Q: A loop tyrosine sits beside a helix at this site on the target, an acylphosphatase-like domain-containing protein from Methanomicrobiales. The binder is a nanobody.

The target: MKRVKIISKGYVQGVGYREHVRNATFRKNISGYVQYLESDDVEIIAEGQESDLRNFIKEINVSEYPIDVQDMNVTWQEPTGDLKKFEIIRGDKDQELFELIDVAVTRLCRVFENTSMNQEK

The starting nanobody: QVQLQESGGGLVQAGGSLRLSCTYSGQTENILFMGWFRQAPGKERETVATIFVGLNLTQYADAVKGRFTISRDNAKDTVYLEMNSLKPEDTAVYYCASRNMDGSGLRYTNWGQGTQVTVSS

The predicted pose of the binder on its target:
């Protein structure tokens, strides 16, 4: 059992990064949480086996539009054992709705653009 | 570049109505979203309403839902905010903003100068 605190920096708020982080825990028995900080950064606390945590760190260091992780500060800590599952800590309901729609529409528009370019070839 | 200009602000009594206008010009063909934002003295700027330009899909903050309507007139290159049943807590500077499909971090990067709305009791 190991614990890691991660601060992700870059274009990481309002871009679907929290969901990407949670999805990266899939099949990796990782507990913890992800949340927005007031500094425009994202904080991740994760506990699990060291090999799973190291793979998790690699998967969340992503640059796929609109997400762009430009820097990550990783600090290993003593595990607490108090974390049971991996959660997204959410904020204001209006801001969550605006983010959801903005990300969904943006991804849809990029899929259409890519499909049109492929058909021209 | 996109240029935005708001108009239609003013002083109105509680229960009254105002219509804000935002004319946009310049390189507007890549605009994906437009929105209205507001900032009251001593508060952080907040999203009021947004519109996805392609389908005129609209979203509203809970505090204004049912009272405010965002709309777009493509022939006039104008976005509107119709504000009804105004309350003193709606007093703020209102900003128009736009976001392109390729905007870094899904940020609204083009902003108007703002227009003052004051609602007296």
């Amino acid at each position: 059992m190991k614990r890691v605190k991660i601060i992700s920096k870059g274009y990481v708020q309002g871009v679907g990064y929290r969901e990407h982080v949670r999805n990266a825990t899939f099949r990796k028995n990782i507990s913890g949480y992800v949340q927005y900080l007031e500094s425009d950064d994202v904080e991740i606390i994760a506990e699990g086996q060291e090999s799973d945590l190291r793979n998790f760190i690699k998967e969340i260091n992503v640059s796929e539009y609109p997400i762009d992780v430009q820097d990550m500060n990783v600090t290993w800590q003593e595990p607490t054992g108090d974390l049971k599952k991996f959660e997204i800590i959410r904020g204001d309901k209006d801001q969550e709705l605006f983010e959801l729609i903005d990300v969904a529409v943006t991804r849809l528009c990029r899929v259409f653009e890519n499909t049109s370019m492929n058909q021209e070839k | 570049q996109v240029q935005l200009q708001e108009s239609g602000g003013g002083l109105v009594q509680a229960g009254g109505s105002l219509r804000l206008s935002c004319t946009y010009s310049g390189q507007t063909e890549n605009i994906l979203f437009m929105g209205w934002f507001r900032q009251a003295p001593g508060k952080e700027r907040e999203t009021v309403a947004t519109i996805f330009v392609g389908l005129n899909l609209t979203q509203y903050a809970d505090a204004v839902k049912g009272r405010f309507t965002i709309s777009r007139d493509n022939a006039k290159d104008t976005v509107y905010l119709e504000m009804n049943s105004l309350k003193p807590e709606d007093t703020a500077v209102y900003y128009c903003a736009s976001r392109n499909m390729d905007g870094s971090g899904l940020r609204y990067t083009n902003w108007g100068q703002g227009t003052q709305v004051t609602v007296s009791s």

How do they meet?

A: The nanobody's CDR3 lies against that tyrosine, Y65, and the helix. CDR1, CDR2 and framework residues also cover the helix, from target D94 to C109. All structures and binding outcomes here are computed, with no experimental support. Numbering is sequential along each chain, with no antibody scheme.

Q: Binder L106 in CDR3 nestles among target V15, Y65, P66, D102, V103 and T106. What's the likely effect of L106F?

A: Likely a large loss in binding, with no reliable pose for the complex. The ring is probably too bulky for this pocket. The starting design remains the incumbent, the best so far.

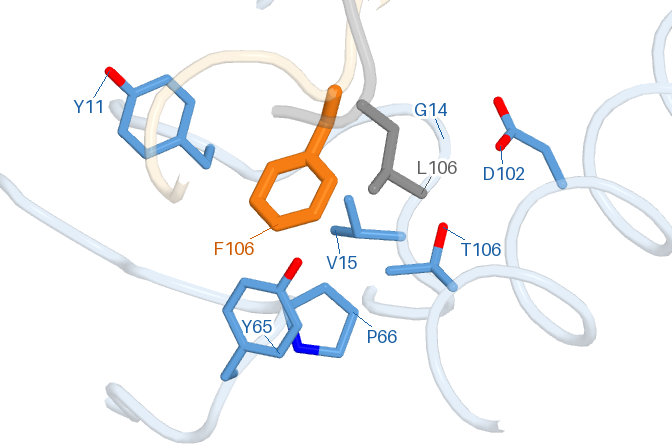
L106F near target V15, Y65 and P66, with the old side chain gray, the new one orange and target residues blue. These views use one predicted model apiece and draw its polar contacts as dashes; the text counts only contacts that most of the models share.

Q: Binder R107 only grazes target Y11 and D40. Is it true that R107L would leave predicted binding unaffected?

A: No, it is predicted to drop sharply. Leucine finds no lasting contact, although binder G105 gains a backbone hydrogen bond to target Y65. Such light contacts don't explain so large a loss.

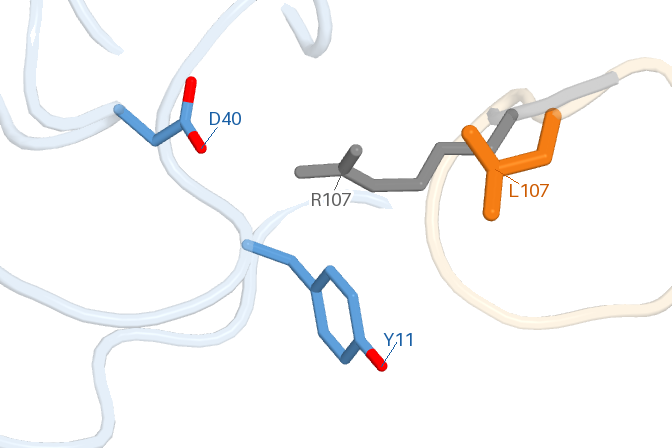
R107L with target Y11 and D40.

Q: Binder G103 makes a backbone hydrogen bond to target Y65. Would G103S disrupt modelled binding?

A: No, it enhances predicted binding, and this design becomes the incumbent. The bond persists, and binder F33 gains contact with target I101. Serine is less flexible than glycine and may steady CDR3.

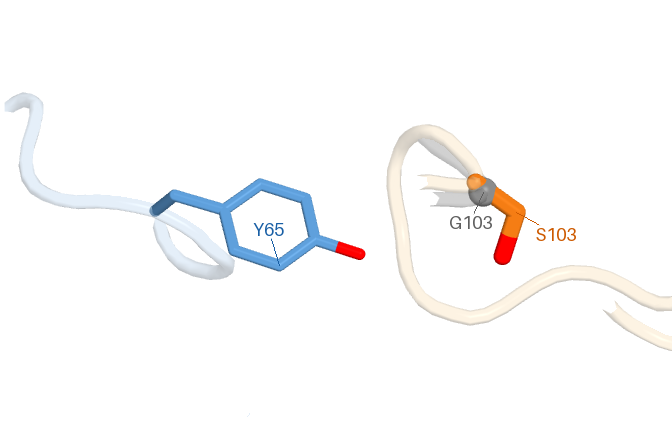
G103S beside target Y65.

Q: Binder G105 brushes target Y11 and V15. Does the G105E design retain less predicted affinity than the incumbent?

A: Yes, it is expected to retain far less, and no convincing bound arrangement emerges. There may be no room for a charged side chain, or the loop may need glycine's backbone freedom.

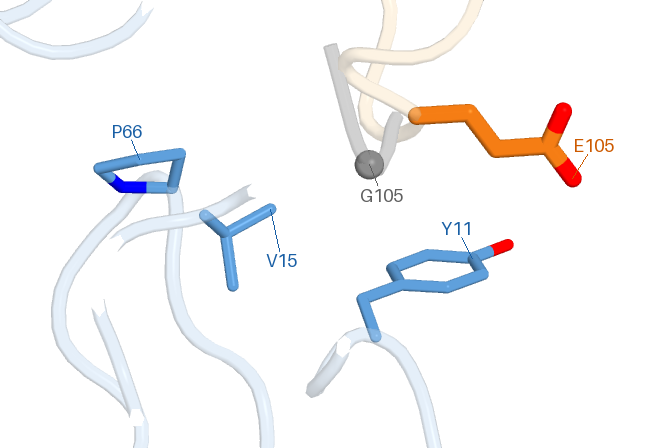
G105E with target Y11, V15 and P66.

Q: Binder M101 rests against target C109 and makes a backbone hydrogen bond to Y65. What's the likely effect of M101N?

A: Likely a loss in binding. Asparagine trades both contacts for a hydrogen bond to target E113, while binder R107 gains one to target Y11. These polar contacts apparently cannot replace methionine's packing and backbone bond.

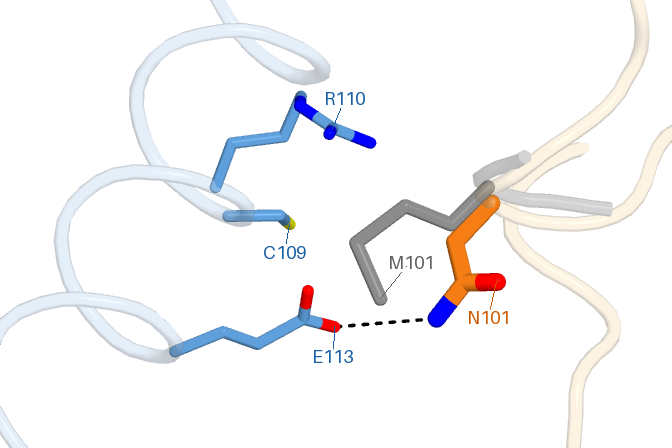
M101N with target C109, R110 and E113.

Q: Binder Q59 in CDR2 lies against target F98 and I101. Is it true that Q59L would leave computed binding unaffected?

A: Yes, essentially unaffected in the prediction, so Q59 stays. Leucine adds target L97 to those contacts, but binder F33 loses target I101, and the two changes may cancel.

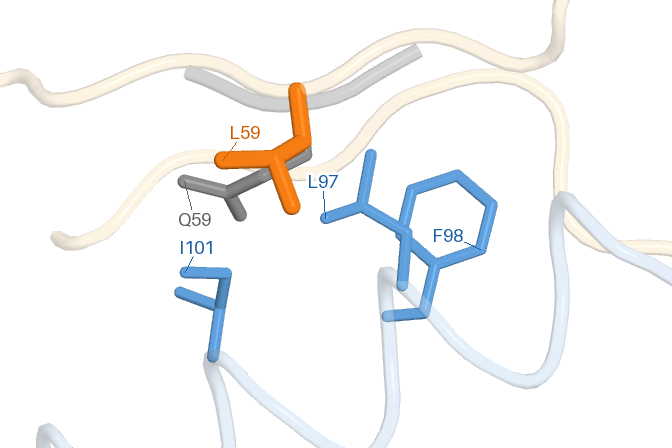
Q59L with target L97, F98 and I101.

Q: Binder F33 in CDR1 covers target I101, D102 and V105. Would F33I disrupt predicted binding?

A: Yes, modelled binding weakens. Isoleucine only skims target D102. Contacts shift elsewhere too: binder T47 gains hydrogen bonds to target Q95, binder F52 swaps target C109 for D102, and binder M101 loses its bond to target Y65. The smaller, branched side chain probably cannot cover the helix as the ring does.

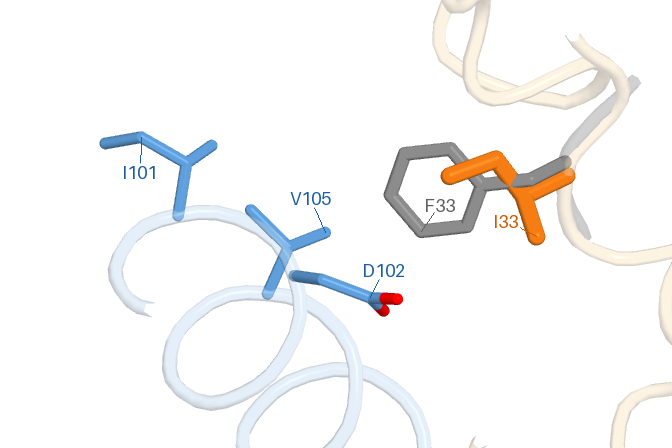
F33I with target I101, D102 and V105.

Q: The binder's own D102, in CDR3, lightly touches target Y65. Does the D102Y design retain less computed affinity than the incumbent?

A: No, it is predicted to retain about the same, and the substitution is not kept. Tyrosine meets target Y65, R110 and E113, and hydrogen-bonds to E113. Those gains may merely offset losing a negative charge near target R110.

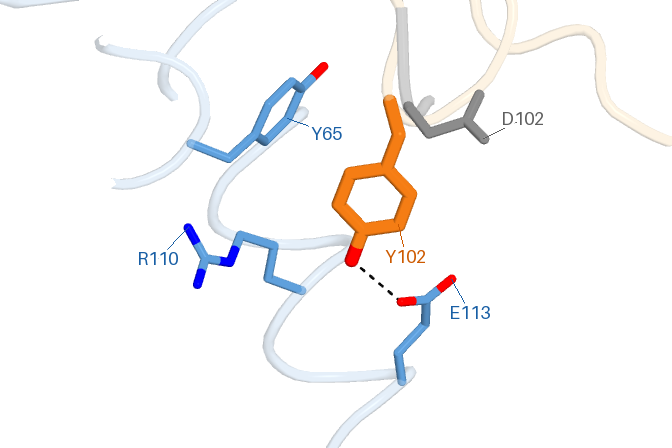
Binder D102Y with target Y65, R110 and E113.

Q: Binder R99 in CDR3 forms a salt bridge with target D102 and a hydrogen bond to T106. What's the likely effect of R99K?

A: Likely a severe loss in binding, with no dependable pose. Lysine keeps the charge, which suggests that arginine's reach and its several hydrogen-bond donors are needed to engage both partners.

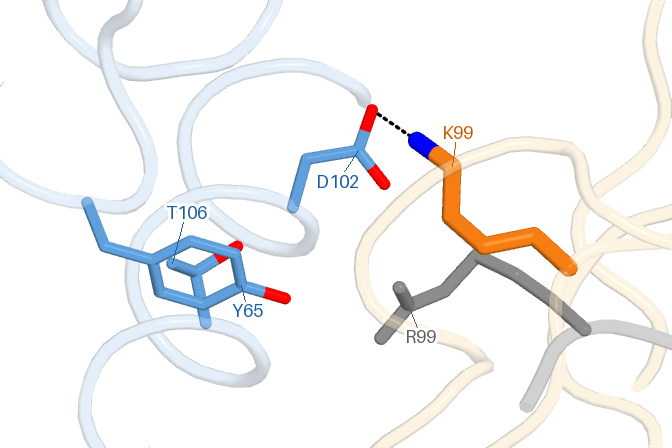
R99K with target Y65, D102 and T106.

Q: Binder L106 touches the target's acidic D102 as well as V15, Y65, P66, V103 and T106. Is it true that L106K would leave modelled binding unaffected?

A: No, predicted binding falls steeply, and the nanobody cannot be placed with confidence. Burying a charge among mostly nonpolar groups probably costs more than the nearby aspartate repays.

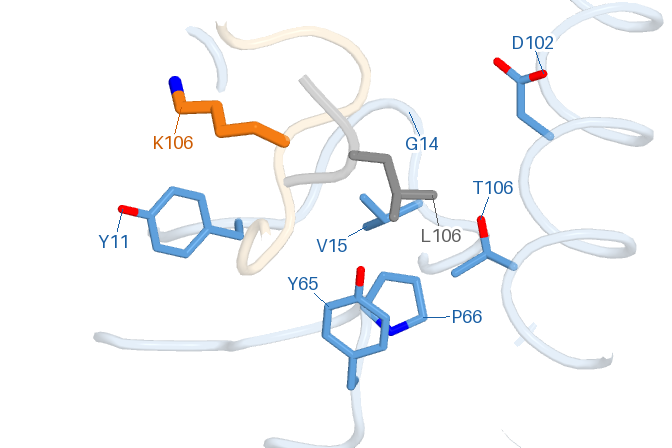
L106K with target V15, Y65, P66 and D102.

Q: Back at binder F33, whose ring lies on target I101, D102 and V105, would F33Y disrupt computed binding?

A: Yes, predicted binding is badly disrupted, leaving no trustworthy pose. Tyrosine adds only a hydroxyl, which may crowd the helix or end up buried without a partner.

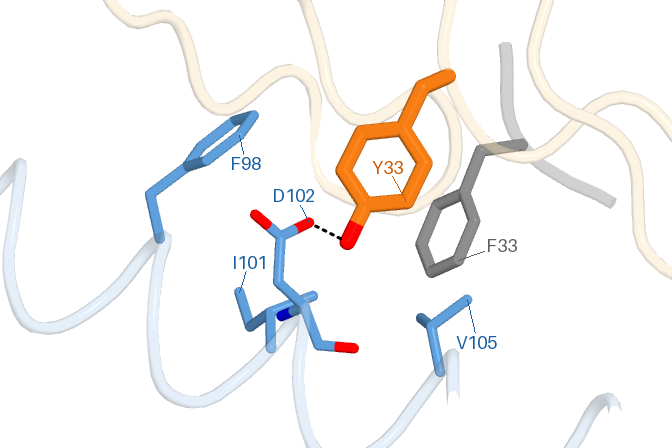
F33Y with target F98, I101, D102 and V105.

Q: Binder S103 holds a backbone hydrogen bond to target Y65. Does the S103I design retain less modelled affinity than the incumbent?

A: Yes, it is predicted to retain less. That bond survives, but binder M101 loses its own to target Y65. Binder D102 gains one, plus a salt bridge to target R110, while approaching the like-charged target E113. The bulky isoleucine seems to shift the loop unfavorably.

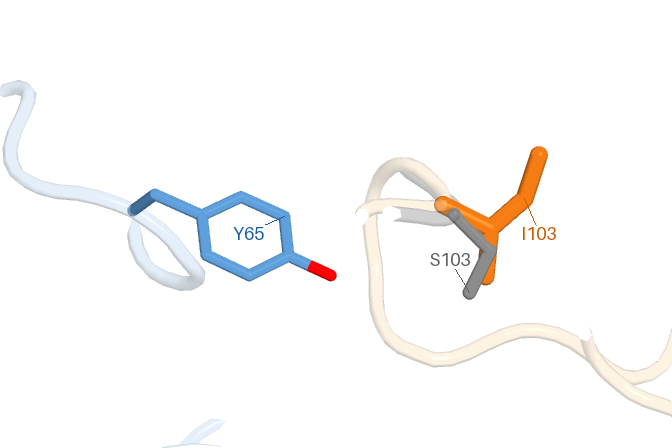
S103I beside target Y65.

Q: Binder S104 sits against target Y11. What's the likely effect of S104P?

A: Likely a gain in binding, and this design, which also carries G103S, becomes the incumbent. Proline touches the same tyrosine. Its ring may fix CDR3 in a suitable shape while offering the aromatic side chain a more nonpolar surface.

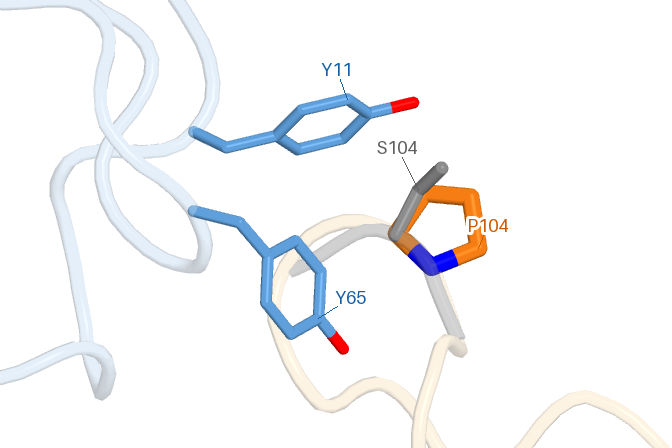
S104P with target Y11 and Y65.

Q: Binder L106 still occupies the pocket formed by target V15, Y65, P66, D102, V103 and T106. Is it true that L106I would leave predicted binding unaffected?

A: No, it is expected to drop greatly. Isoleucine keeps those neighbors and adds target G14, while binder L32 loses target T106. The contacts hardly explain the drop, though branching closer to the backbone may strain the fit.

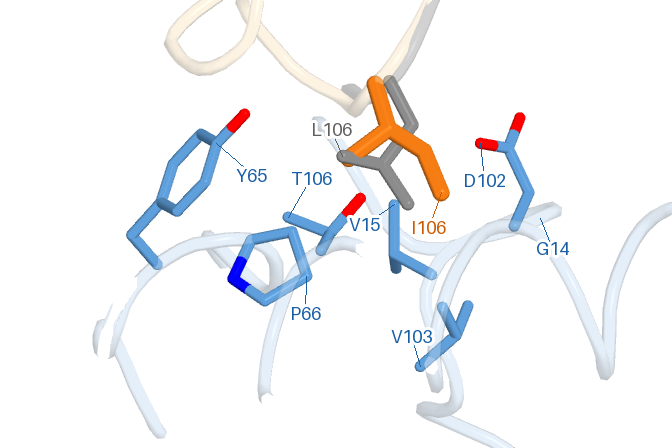
L106I with target G14, V15, Y65, P66 and T106.

Q: Binder L55 in CDR2 has no consistent contact with the target. Would L55F disrupt modelled binding?

A: No, predicted binding looks undisturbed, and the incumbent stays. Phenylalanine doesn't engage the target either, which probably explains the indifference.

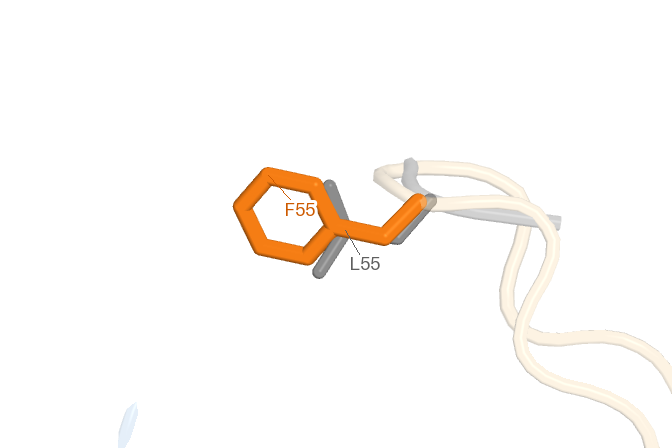
L55F, with no target residue close enough to draw.

Q: Which design is best overall?

A: The one carrying G103S and S104P. It is predicted to bind far better than the start, with a confidently modelled interface.

Its sequence: QVQLQESGGGLVQAGGSLRLSCTYSGQTENILFMGWFRQAPGKERETVATIFVGLNLTQYADAVKGRFTISRDNAKDTVYLEMNSLKPEDTAVYYCASRNMDSPGLRYTNWGQGTQVTVSS

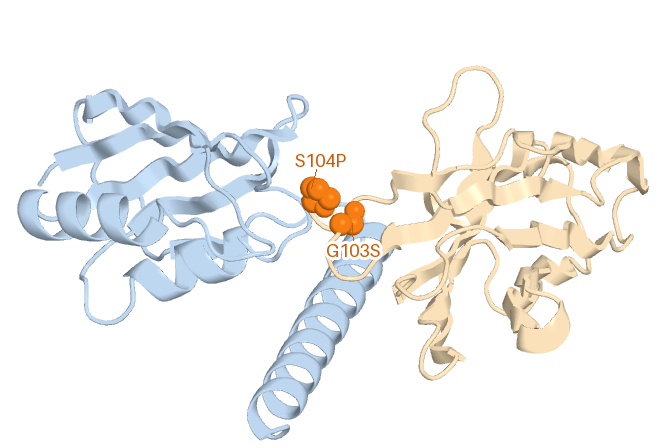
The final complex, with the target pale blue, the binder pale orange, and the side chains of binder S103 and P104 as orange spheres.

Q: What does this target want from a binder?

A: The predictions favor three closely fitted binder anchors: leucine at 106 in the pocket between the target's loops and helix, arginine at 99 against target D102 and T106, and phenylalanine at 33 on the helix. Even close chemical relatives fare much worse at each.

Around them, the predictions favor a CDR3 with methionine at 101 and a small serine at 103, both making backbone bonds to target Y65, and proline at 104 against target Y11. Binder positions 55, 59 and 102 tolerate the substitutions tried, but extra contacts there bring no predicted gain. They favor keeping binder G105 and R107, light as their contacts are, and avoiding bulk at 103, a hydroxyl on the ring at 33, and any ring, charge or altered branching at 106.